Engineer: The target is the bacterial UPF0235 protein WQQ_16460: MSATRLRLRVSPKASSNRLVGWHGEALKLRVTAAPERGKANDAVIGLLAEALDVPRQSITLVHGETAQDKIVEIAALDDGEIKRRITAWL

The starting nanobody, numbered sequentially along its chain, is: QVQLVESGGGLVQAGGSLRLSCAASGIVSSITRMGWYRQAPGKERELVAGILRSIPNPYYADSVKGRFTISRDNAKNTVYLQMNSLKPEDTAVYYCAAKVSGRGGKTYWGQGTQVTVSS

Modelled complex:
């Protein structure tokens, strides 16, 4: 099973959800969800699944469960395709 | 299931404006994205503008950036395409599409609405 890692910088408790843009290799995004009890993490996975047009199950949080700097793994998409799909919404 | 009904097409002079509407009905809570596609005679259907359910970041094809604006009214389950500074090249049948969540992610299409831009 092949998976690609994507670095994220996440701002919780924002006024709106938003894909902010690329900062180096990291994707910056905002979520309205609070950081507590995995709510921000669930929101992040949901937004990425929407923007990437993949099932939520394709996305796994692998680092940064309680931190703003996070890493997810995305099954069945390579780095180039991930960047292309995300950038279309920027 | 999801049903989509487009309206707002018509004939307009170059430089003019039209506003397309797409009303969604049925199981609309499963919709994760909506968009407008267009197809001119002899050409493939192309994505013109898109909007996601959970984030406000819209998509636009390069050919329409700055002229077209996609928006939505969640209370009415309706997506709009404001088309300004229309050109003859924008002449096409415009289709609303909605993609739903779930296995495989099904796409629903409206019947299309004709937009004709005369020079």
């Amino acid at each position: 099973m092949s998976a690609t890692r994507l670095r994220l910088r996440v701002s919780p408790k924002a006024s709106s959800n938003r894909l902010v843009g690329w900062h180096g290799e990291a994707l910056k995004l905002r979520v309205t969800a609070a950081p507590e009890r995995g709510k921000a993490n669930d929101a992040v996975i949901g937004l990425l699944a929407e923007a990437l047009d993949v099932p939520r199950q394709s996305i796994t949080l692998v680092h940064g469960e309680t931190a703003q700097d996070k890493i997810v793994e995305i099954a069945a998409l390579d780095d180039g395709e991930i960047k292309r799909r995300i950038t279309a919404w920027l | 299931q999801v049903q989509l009904v487009e309206s707002g097409g018509g004939l307009v002079q170059a430089g003019g404006s039209l506003r397309l509407s797409c009303a969604a009905s049925g199981i609309v809570s499963s919709i994760t994205r909506m968009g407008w596609y267009r197809q001119a005679p002899g050409k493939e259907r192309e994505l013109v503008a898109g909007i996601l359910r959970s984030i406000p970041n819209p998509y636009y094809a390069d050919s329409v950036k700055g002229r077209f604006t996609i928006s939505r009214d969640n209370a009415k389950n309706t997506v709009y395409l404001q088309m300004n500074s229309l050109k003859p090249e924008d002449t096409a049948v415009y289709y609303c599409a909605a993609k739903v969540s779930g296995r495989g992610g099904k796409t629903y299409w409206g019947q299309g609405t004709q937009v004709t831009v005369s020079s």

Analyst: All structures and binding changes here are computed predictions, not laboratory measurements.

Engineer: The first trial changes the nanobody's Pro58 to Thr, in CDR2. Is that favourable for binding?

Analyst: Yes, it is predicted to be favourable, and it carries forward. Both side chains only graze the target's Ala88 and Trp89, and binder Ser54 loses its backbone hydrogen bond to target Asn17, so contacts don't explain the gain. Removing proline's rigid ring may let the loop settle better.

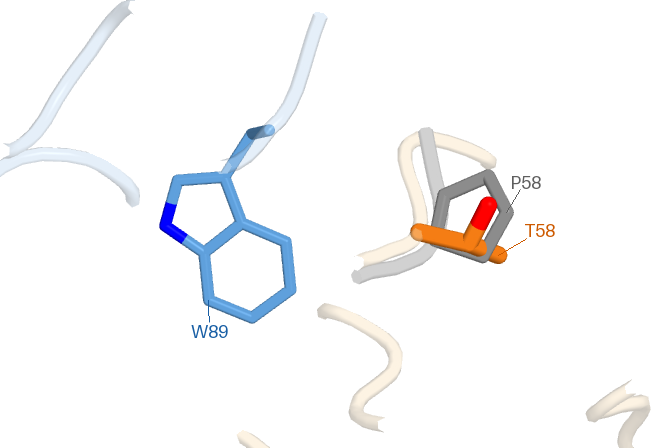
Pro58 to Thr beside target Trp89, with the old side chain gray, the new one orange and the target blue. Only one of the repeated predictions is pictured each time, with dashes for its possible hydrogen bonds; a bond that most other predictions lack is treated as absent in the text.

Engineer: Would adding Pro56 to Val, also in CDR2, improve on that design?

Analyst: Yes, a predicted improvement, and it is kept. Valine rests against target Arg18 as proline does, but adds a backbone-to-backbone hydrogen bond with target Asn17. Proline lacks an amide hydrogen, so supplying one plausibly helps. Binder Ser54 also regains its bond to Asn17, though binder Ile55 loses contact with that residue.

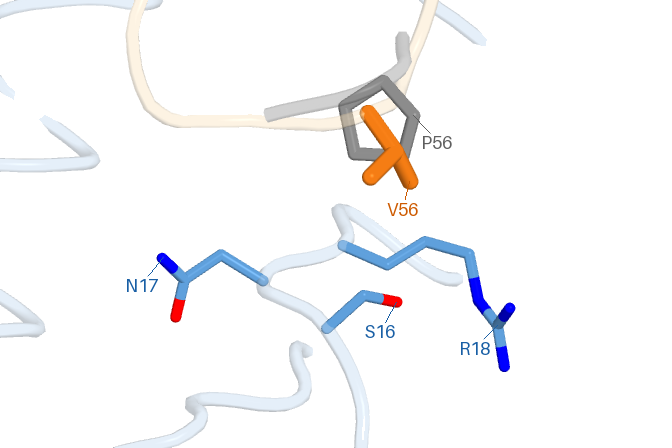
Pro56 to Val with target Ser16, Asn17 and Arg18.

Engineer: Do Arg33 to Tyr, Ile51 to Trp and Ser54 to His together compromise binding?

Analyst: Yes, severely in the prediction, which finds no reliable binding position. In the best design so far, CDR1's Arg33 hydrogen-bonds to the backbone of target Glu50 and Ala51 and lies against Asp53. Binder Ser54 bonds to target Asn17 and Glu50, while Ile51 hardly reaches Trp89. Bulky rings may disrupt this polar network, but no single change can be blamed.

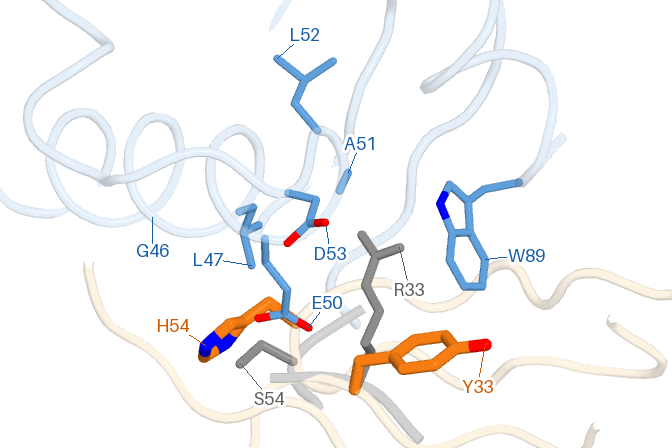
Arg33 to Tyr and Ser54 to His, laid onto the earlier pose, near target Glu50, Ala51, Asp53 and Trp89.

Engineer: Is combining Arg33 to His, Ser54 to Val and CDR3's Lys99 to Pro favourable?

Analyst: No, the prediction is strongly unfavourable. His33 touches target Asp53 and Trp89 but lacks arginine's hydrogen bonds. Val54 keeps only the backbone bond to target Glu50, and Pro99 gives up lysine's salt bridge with target Asp53. Binder Ile55 gains a backbone bond to Glu50, but removing positive charge opposite an acidic patch probably outweighs that.

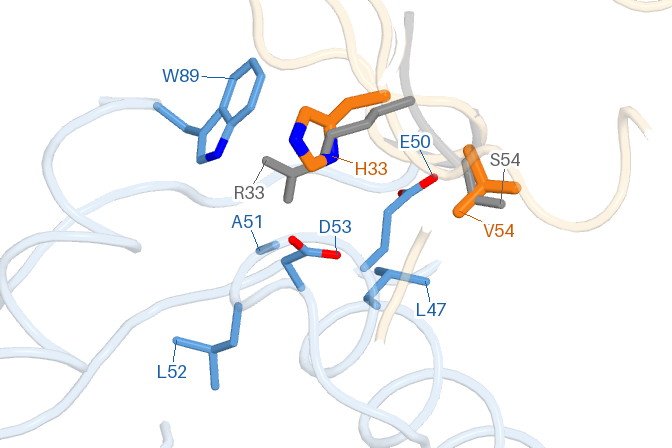
Arg33 to His and Ser54 to Val near target Glu50, Ala51, Asp53 and Trp89.

Engineer: Would swapping in Gly50 to Arg improve on the best design so far?

Analyst: No, it is a large predicted setback, with no trustworthy placement on the target. This CDR2 glycine only brushes target Trp89. Having no side chain, it may leave room that a long, charged arginine would crowd.

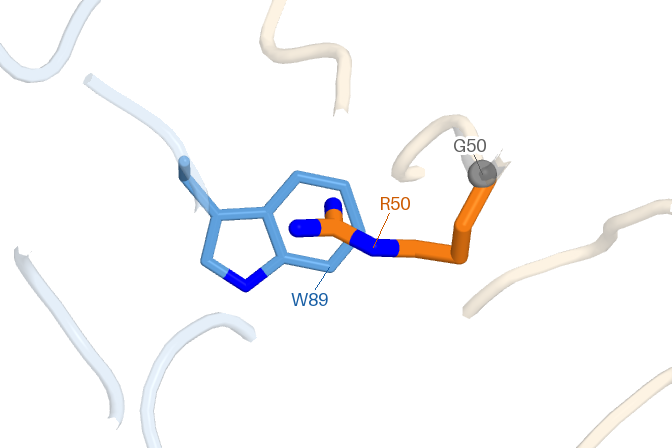
Gly50 to Arg, laid onto the earlier pose, beside target Trp89.

Engineer: Do Arg33 to Met, Leu52 to Phe and Tyr59 to Lys compromise binding?

Analyst: Yes, predicted binding falls sharply. Met33 touches target Trp89 but cannot make arginine's hydrogen bonds. In CDR2, Phe52 adds target Ala51 to leucine's contacts with Glu50 and Trp89, and Lys59 keeps tyrosine's contacts with target Ala88 and Trp89. Binder Thr32 now reaches target Glu50, but binder Arg53 and Ser54 lose their backbone bonds to it. Extra packing seems a poor substitute for those bonds.

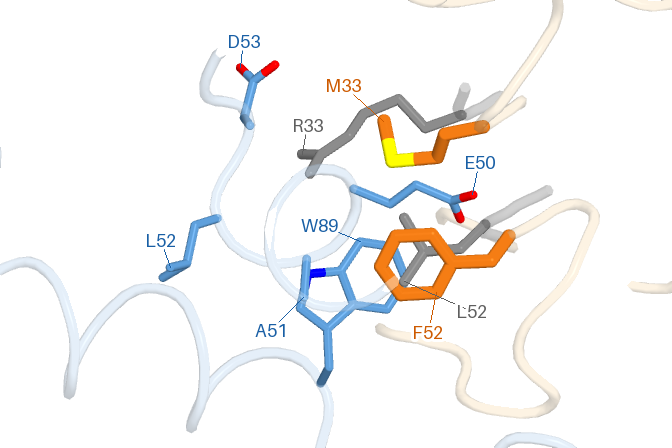
Leu52 to Phe and Arg33 to Met near target Glu50, Ala51, Asp53 and Trp89.

Engineer: Are Ile51 to Val, Ser54 to Gly and Asn57 to Gly, all in CDR2, favourable together?

Analyst: No, they are predicted to be very unfavourable, and the docking becomes uncertain. Binder Asn57 normally sits against target Leu19 and Trp89 and hydrogen-bonds to their backbones, tying a strand to a helix. Glycine has no side chain for that job, and paired glycines may also loosen the loop. This trial can't separate the effects.

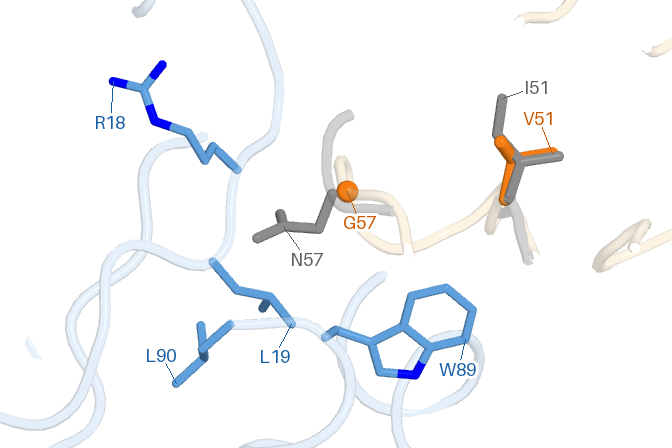
Asn57 to Gly and Ile51 to Val, laid onto the earlier pose, near target Arg18, Leu19, Trp89 and Leu90.

Engineer: Would Arg103 to Leu, in CDR3, be an improvement?

Analyst: No, it is a lateral change in predicted binding, so arginine stays. Neither residue holds a steady contact with the target, which probably explains why losing the charge matters so little.

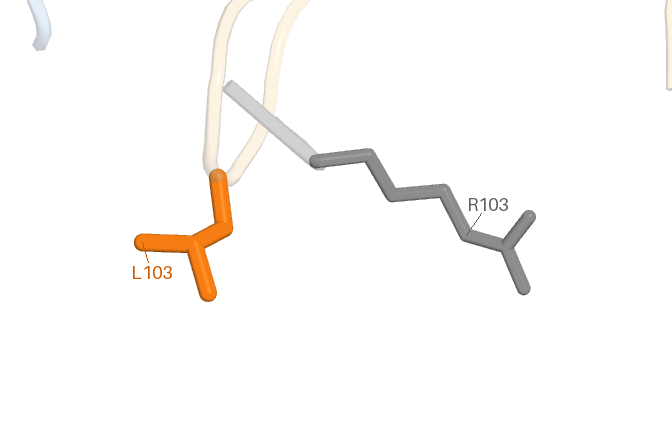
Arg103 to Leu, with no target residue close enough to draw.

Engineer: Do Val56 to Ser, Thr58 to Met and Lys99 to Arg compromise binding?

Analyst: No, they roughly match the best design so far in the prediction, and aren't adopted. Ser56 keeps the backbone pairing with target Asn17 and adds hydrogen bonds to Asn17 and Arg18. Met58 stays marginal, and Arg99 preserves the salt bridge to target Asp53. Binder Ile55 trades target Arg18 for Glu50 and Ala51. The new bonds may merely replace bonds to water, or the changes may offset each other.

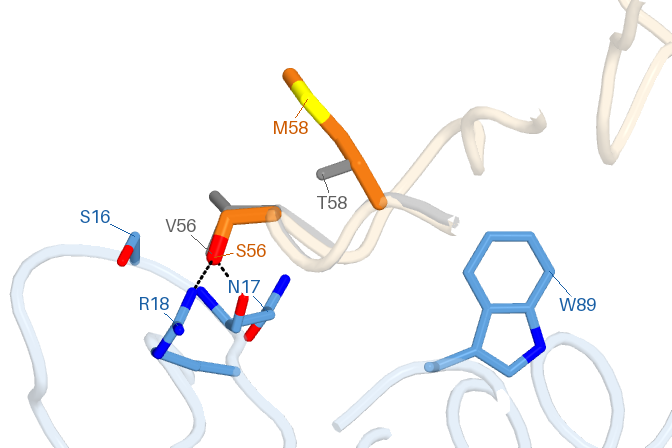
Val56 to Ser and Thr58 to Met near target Ser16, Asn17, Arg18 and Trp89.

Engineer: Is Asn57 to Gln, on its own, favourable?

Analyst: No, it is strongly unfavourable for predicted binding. Glutamine still touches target Leu19 and Trp89 and bonds to the Leu19 backbone, but loses the bond to Trp89. Binder Val56 comes off target Arg18, and binder Tyr59 off Ala88, although binder Arg33 picks up Trp89. The amide is the same, so one extra methylene apparently spoils the spacing.

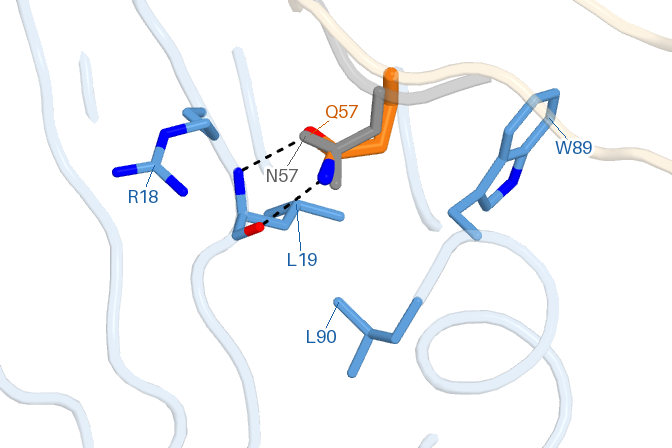
Asn57 to Gln with target Arg18, Leu19, Trp89 and Leu90.

Engineer: Would a variant with Arg53 to Ile, Ile55 to Ser and Tyr59 to Asn improve things?

Analyst: No, it is a predicted setback. Ile53 loses the backbone bond to target Glu50. Ser55 touches only target Asn17, where isoleucine covers Arg18 and Leu47. Asn59 keeps target Trp89 but lets go of Ala88. Binder Thr32 and Arg33 gain contacts with target Glu50 and Trp89 respectively, yet these smaller CDR2 side chains probably leave too much nonpolar surface uncovered.

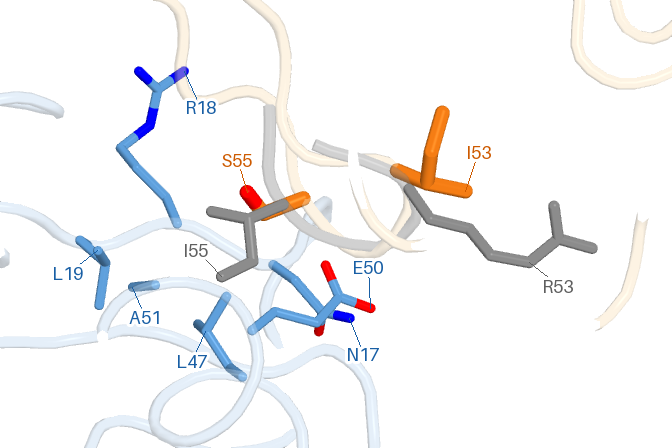
Ile55 to Ser and Arg53 to Ile near target Asn17, Arg18, Leu47 and Glu50.

Engineer: Do Val28 to Thr, Ile55 to Leu and Lys99 to Arg compromise binding?

Analyst: No, they are a predicted improvement, and all carry forward. Leu55 keeps isoleucine's contacts with target Arg18 and Leu47 and extends to Asn17 and Leu19. Branching farther from the backbone may suit this spot between strand and helix. Arg99 retains the salt bridge with target Asp53, and CDR1 position 28 stays off the interface. Leucine is the likeliest contributor, though it isn't tested alone.

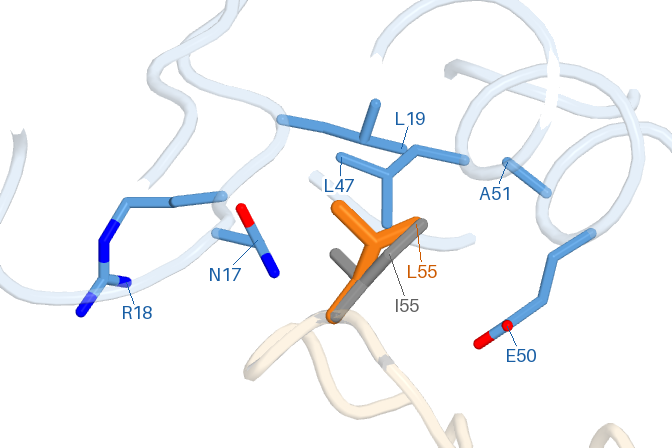
Ile55 to Leu among target Asn17, Arg18, Leu19 and Leu47.

Engineer: On that design, is Arg103 to Thr favourable?

Analyst: It is predicted to be neutral, and isn't kept. Arginine now skims target Pro55, and threonine has no lasting contact. That touch seems to contribute little.

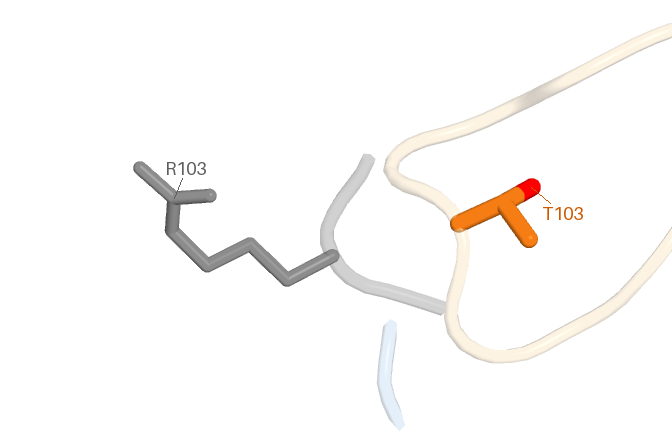
Arg103 to Thr, with the old binder laid onto the new pose and no target residue close enough to draw.

Engineer: Would Ser101 to Gly, in CDR3, improve on the best design so far?

Analyst: No, the prediction shows a lateral change, so serine stays. Neither residue steadily engages the target, and any added flexibility appears harmless.

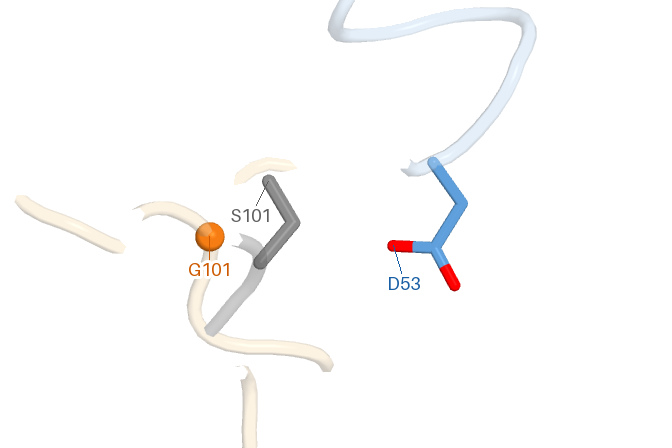
Ser101 to Gly, with target Asp53.

Engineer: Does Ser54 to Gly alone compromise binding?

Analyst: No, predicted binding is about the same, and serine stays. Glycine loses the side-chain bond to target Glu50 but keeps the backbone bonds to Asn17 and Glu50, while binder Leu55 gains one to Glu50. The backbone seems to do the main work here. That points to Asn57 to Gly as the likelier problem in the earlier combination, though the background differs.

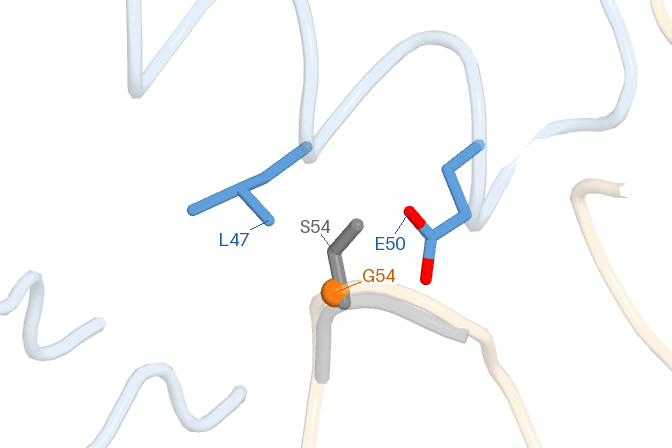
Ser54 to Gly with target Leu47 and Glu50.

Engineer: Is Ser101 to Ala favourable?

Analyst: It is predicted to be neither favourable nor harmful, and is left out. Alanine, like serine, makes no stable target contact, so the hydroxyl appears dispensable.

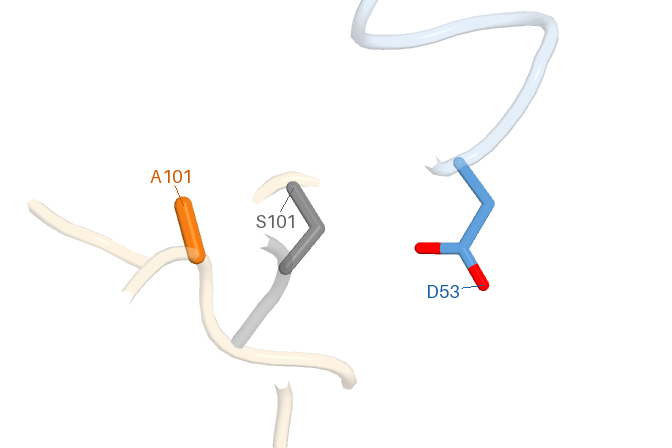
Ser101 to Ala, with target Asp53.

Engineer: Would Gly102 to Ser, next door in CDR3, be an improvement?

Analyst: No, predicted binding stays level, so glycine remains. It only grazes target Pro55, and serine finds no steady partner for its hydroxyl.

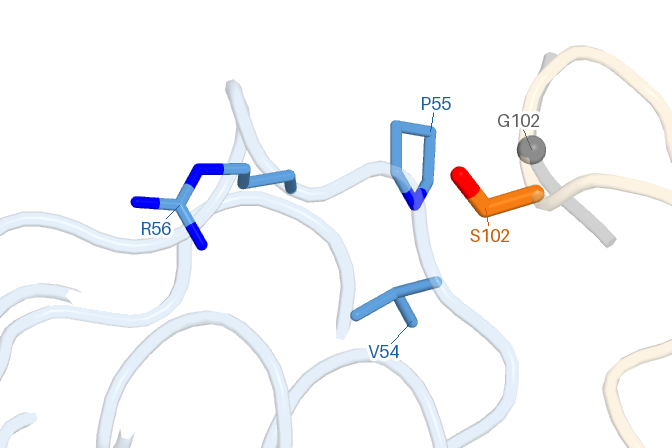
Gly102 to Ser near target Val54, Pro55 and Arg56.

Engineer: Do Arg33 to Lys, Leu52 to Val and Arg103 to Gln compromise binding?

Analyst: Yes, heavily in the prediction, which yields no dependable complex. Lysine keeps the charge but lacks the broad guanidinium group with which arginine can bond to target Glu50 and Ala51. Valine may be too short to reach target Glu50 and Trp89 as leucine does. Position 103 tolerates other substitutions, so suspicion falls on 33, 52 or both.

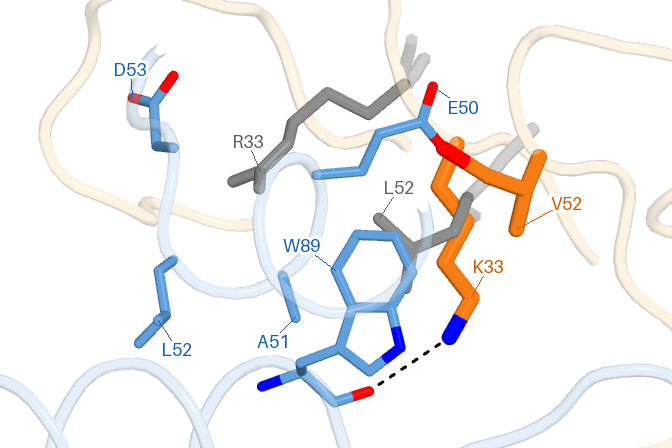
Arg33 to Lys and Leu52 to Val near target Glu50, Ala51, Asp53 and Trp89.

Engineer: Which design is best overall?

Analyst: The one carrying Val28 to Thr, Ile55 to Leu, Pro56 to Val, Pro58 to Thr and Lys99 to Arg. It is predicted to bind far better than the start, with a confidently modelled interface: QVQLVESGGGLVQAGGSLRLSCAASGITSSITRMGWYRQAPGKERELVAGILRSLVNTYYADSVKGRFTISRDNAKNTVYLQMNSLKPEDTAVYYCAARVSGRGGKTYWGQGTQVTVSS

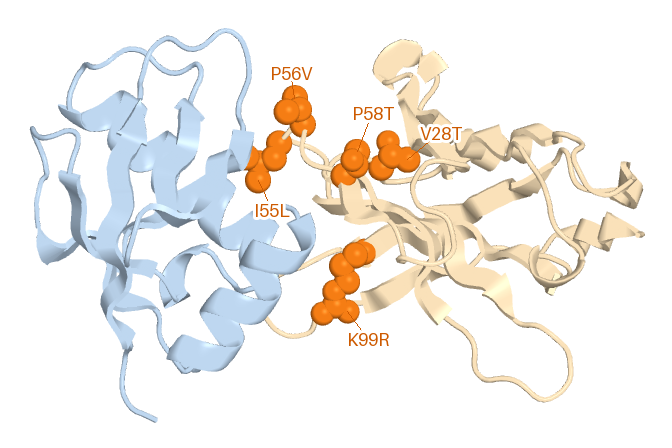
The whole final complex, with the target pale blue, the binder pale orange and side chains that differ from the start as orange spheres.

Engineer: So what does this target want from a binder?

Analyst: The predictions favour a CDR2 whose backbone at 53, 54 and 56 hydrogen-bonds to target Glu50 and Asn17, with serine or glycine at 54 and no proline at 56 or 58. Asparagine at 57 has the right reach to link target Leu19 and Trp89. Leucine suits 55, against target Leu19 and Leu47, while binder Leu52 and Tyr59 cover target Trp89.

Around target Glu50 and Asp53, they favour arginine at 33 and either lysine or arginine at 99. Every variant replacing Arg33 fares much worse in the predictions, though each carries other changes too. They argue against a long, charged side chain at 50, lengthening 57, or shrinking 53, 55 and 59 together. Binder positions 101 to 103 offer little to gain or lose with the residues tried.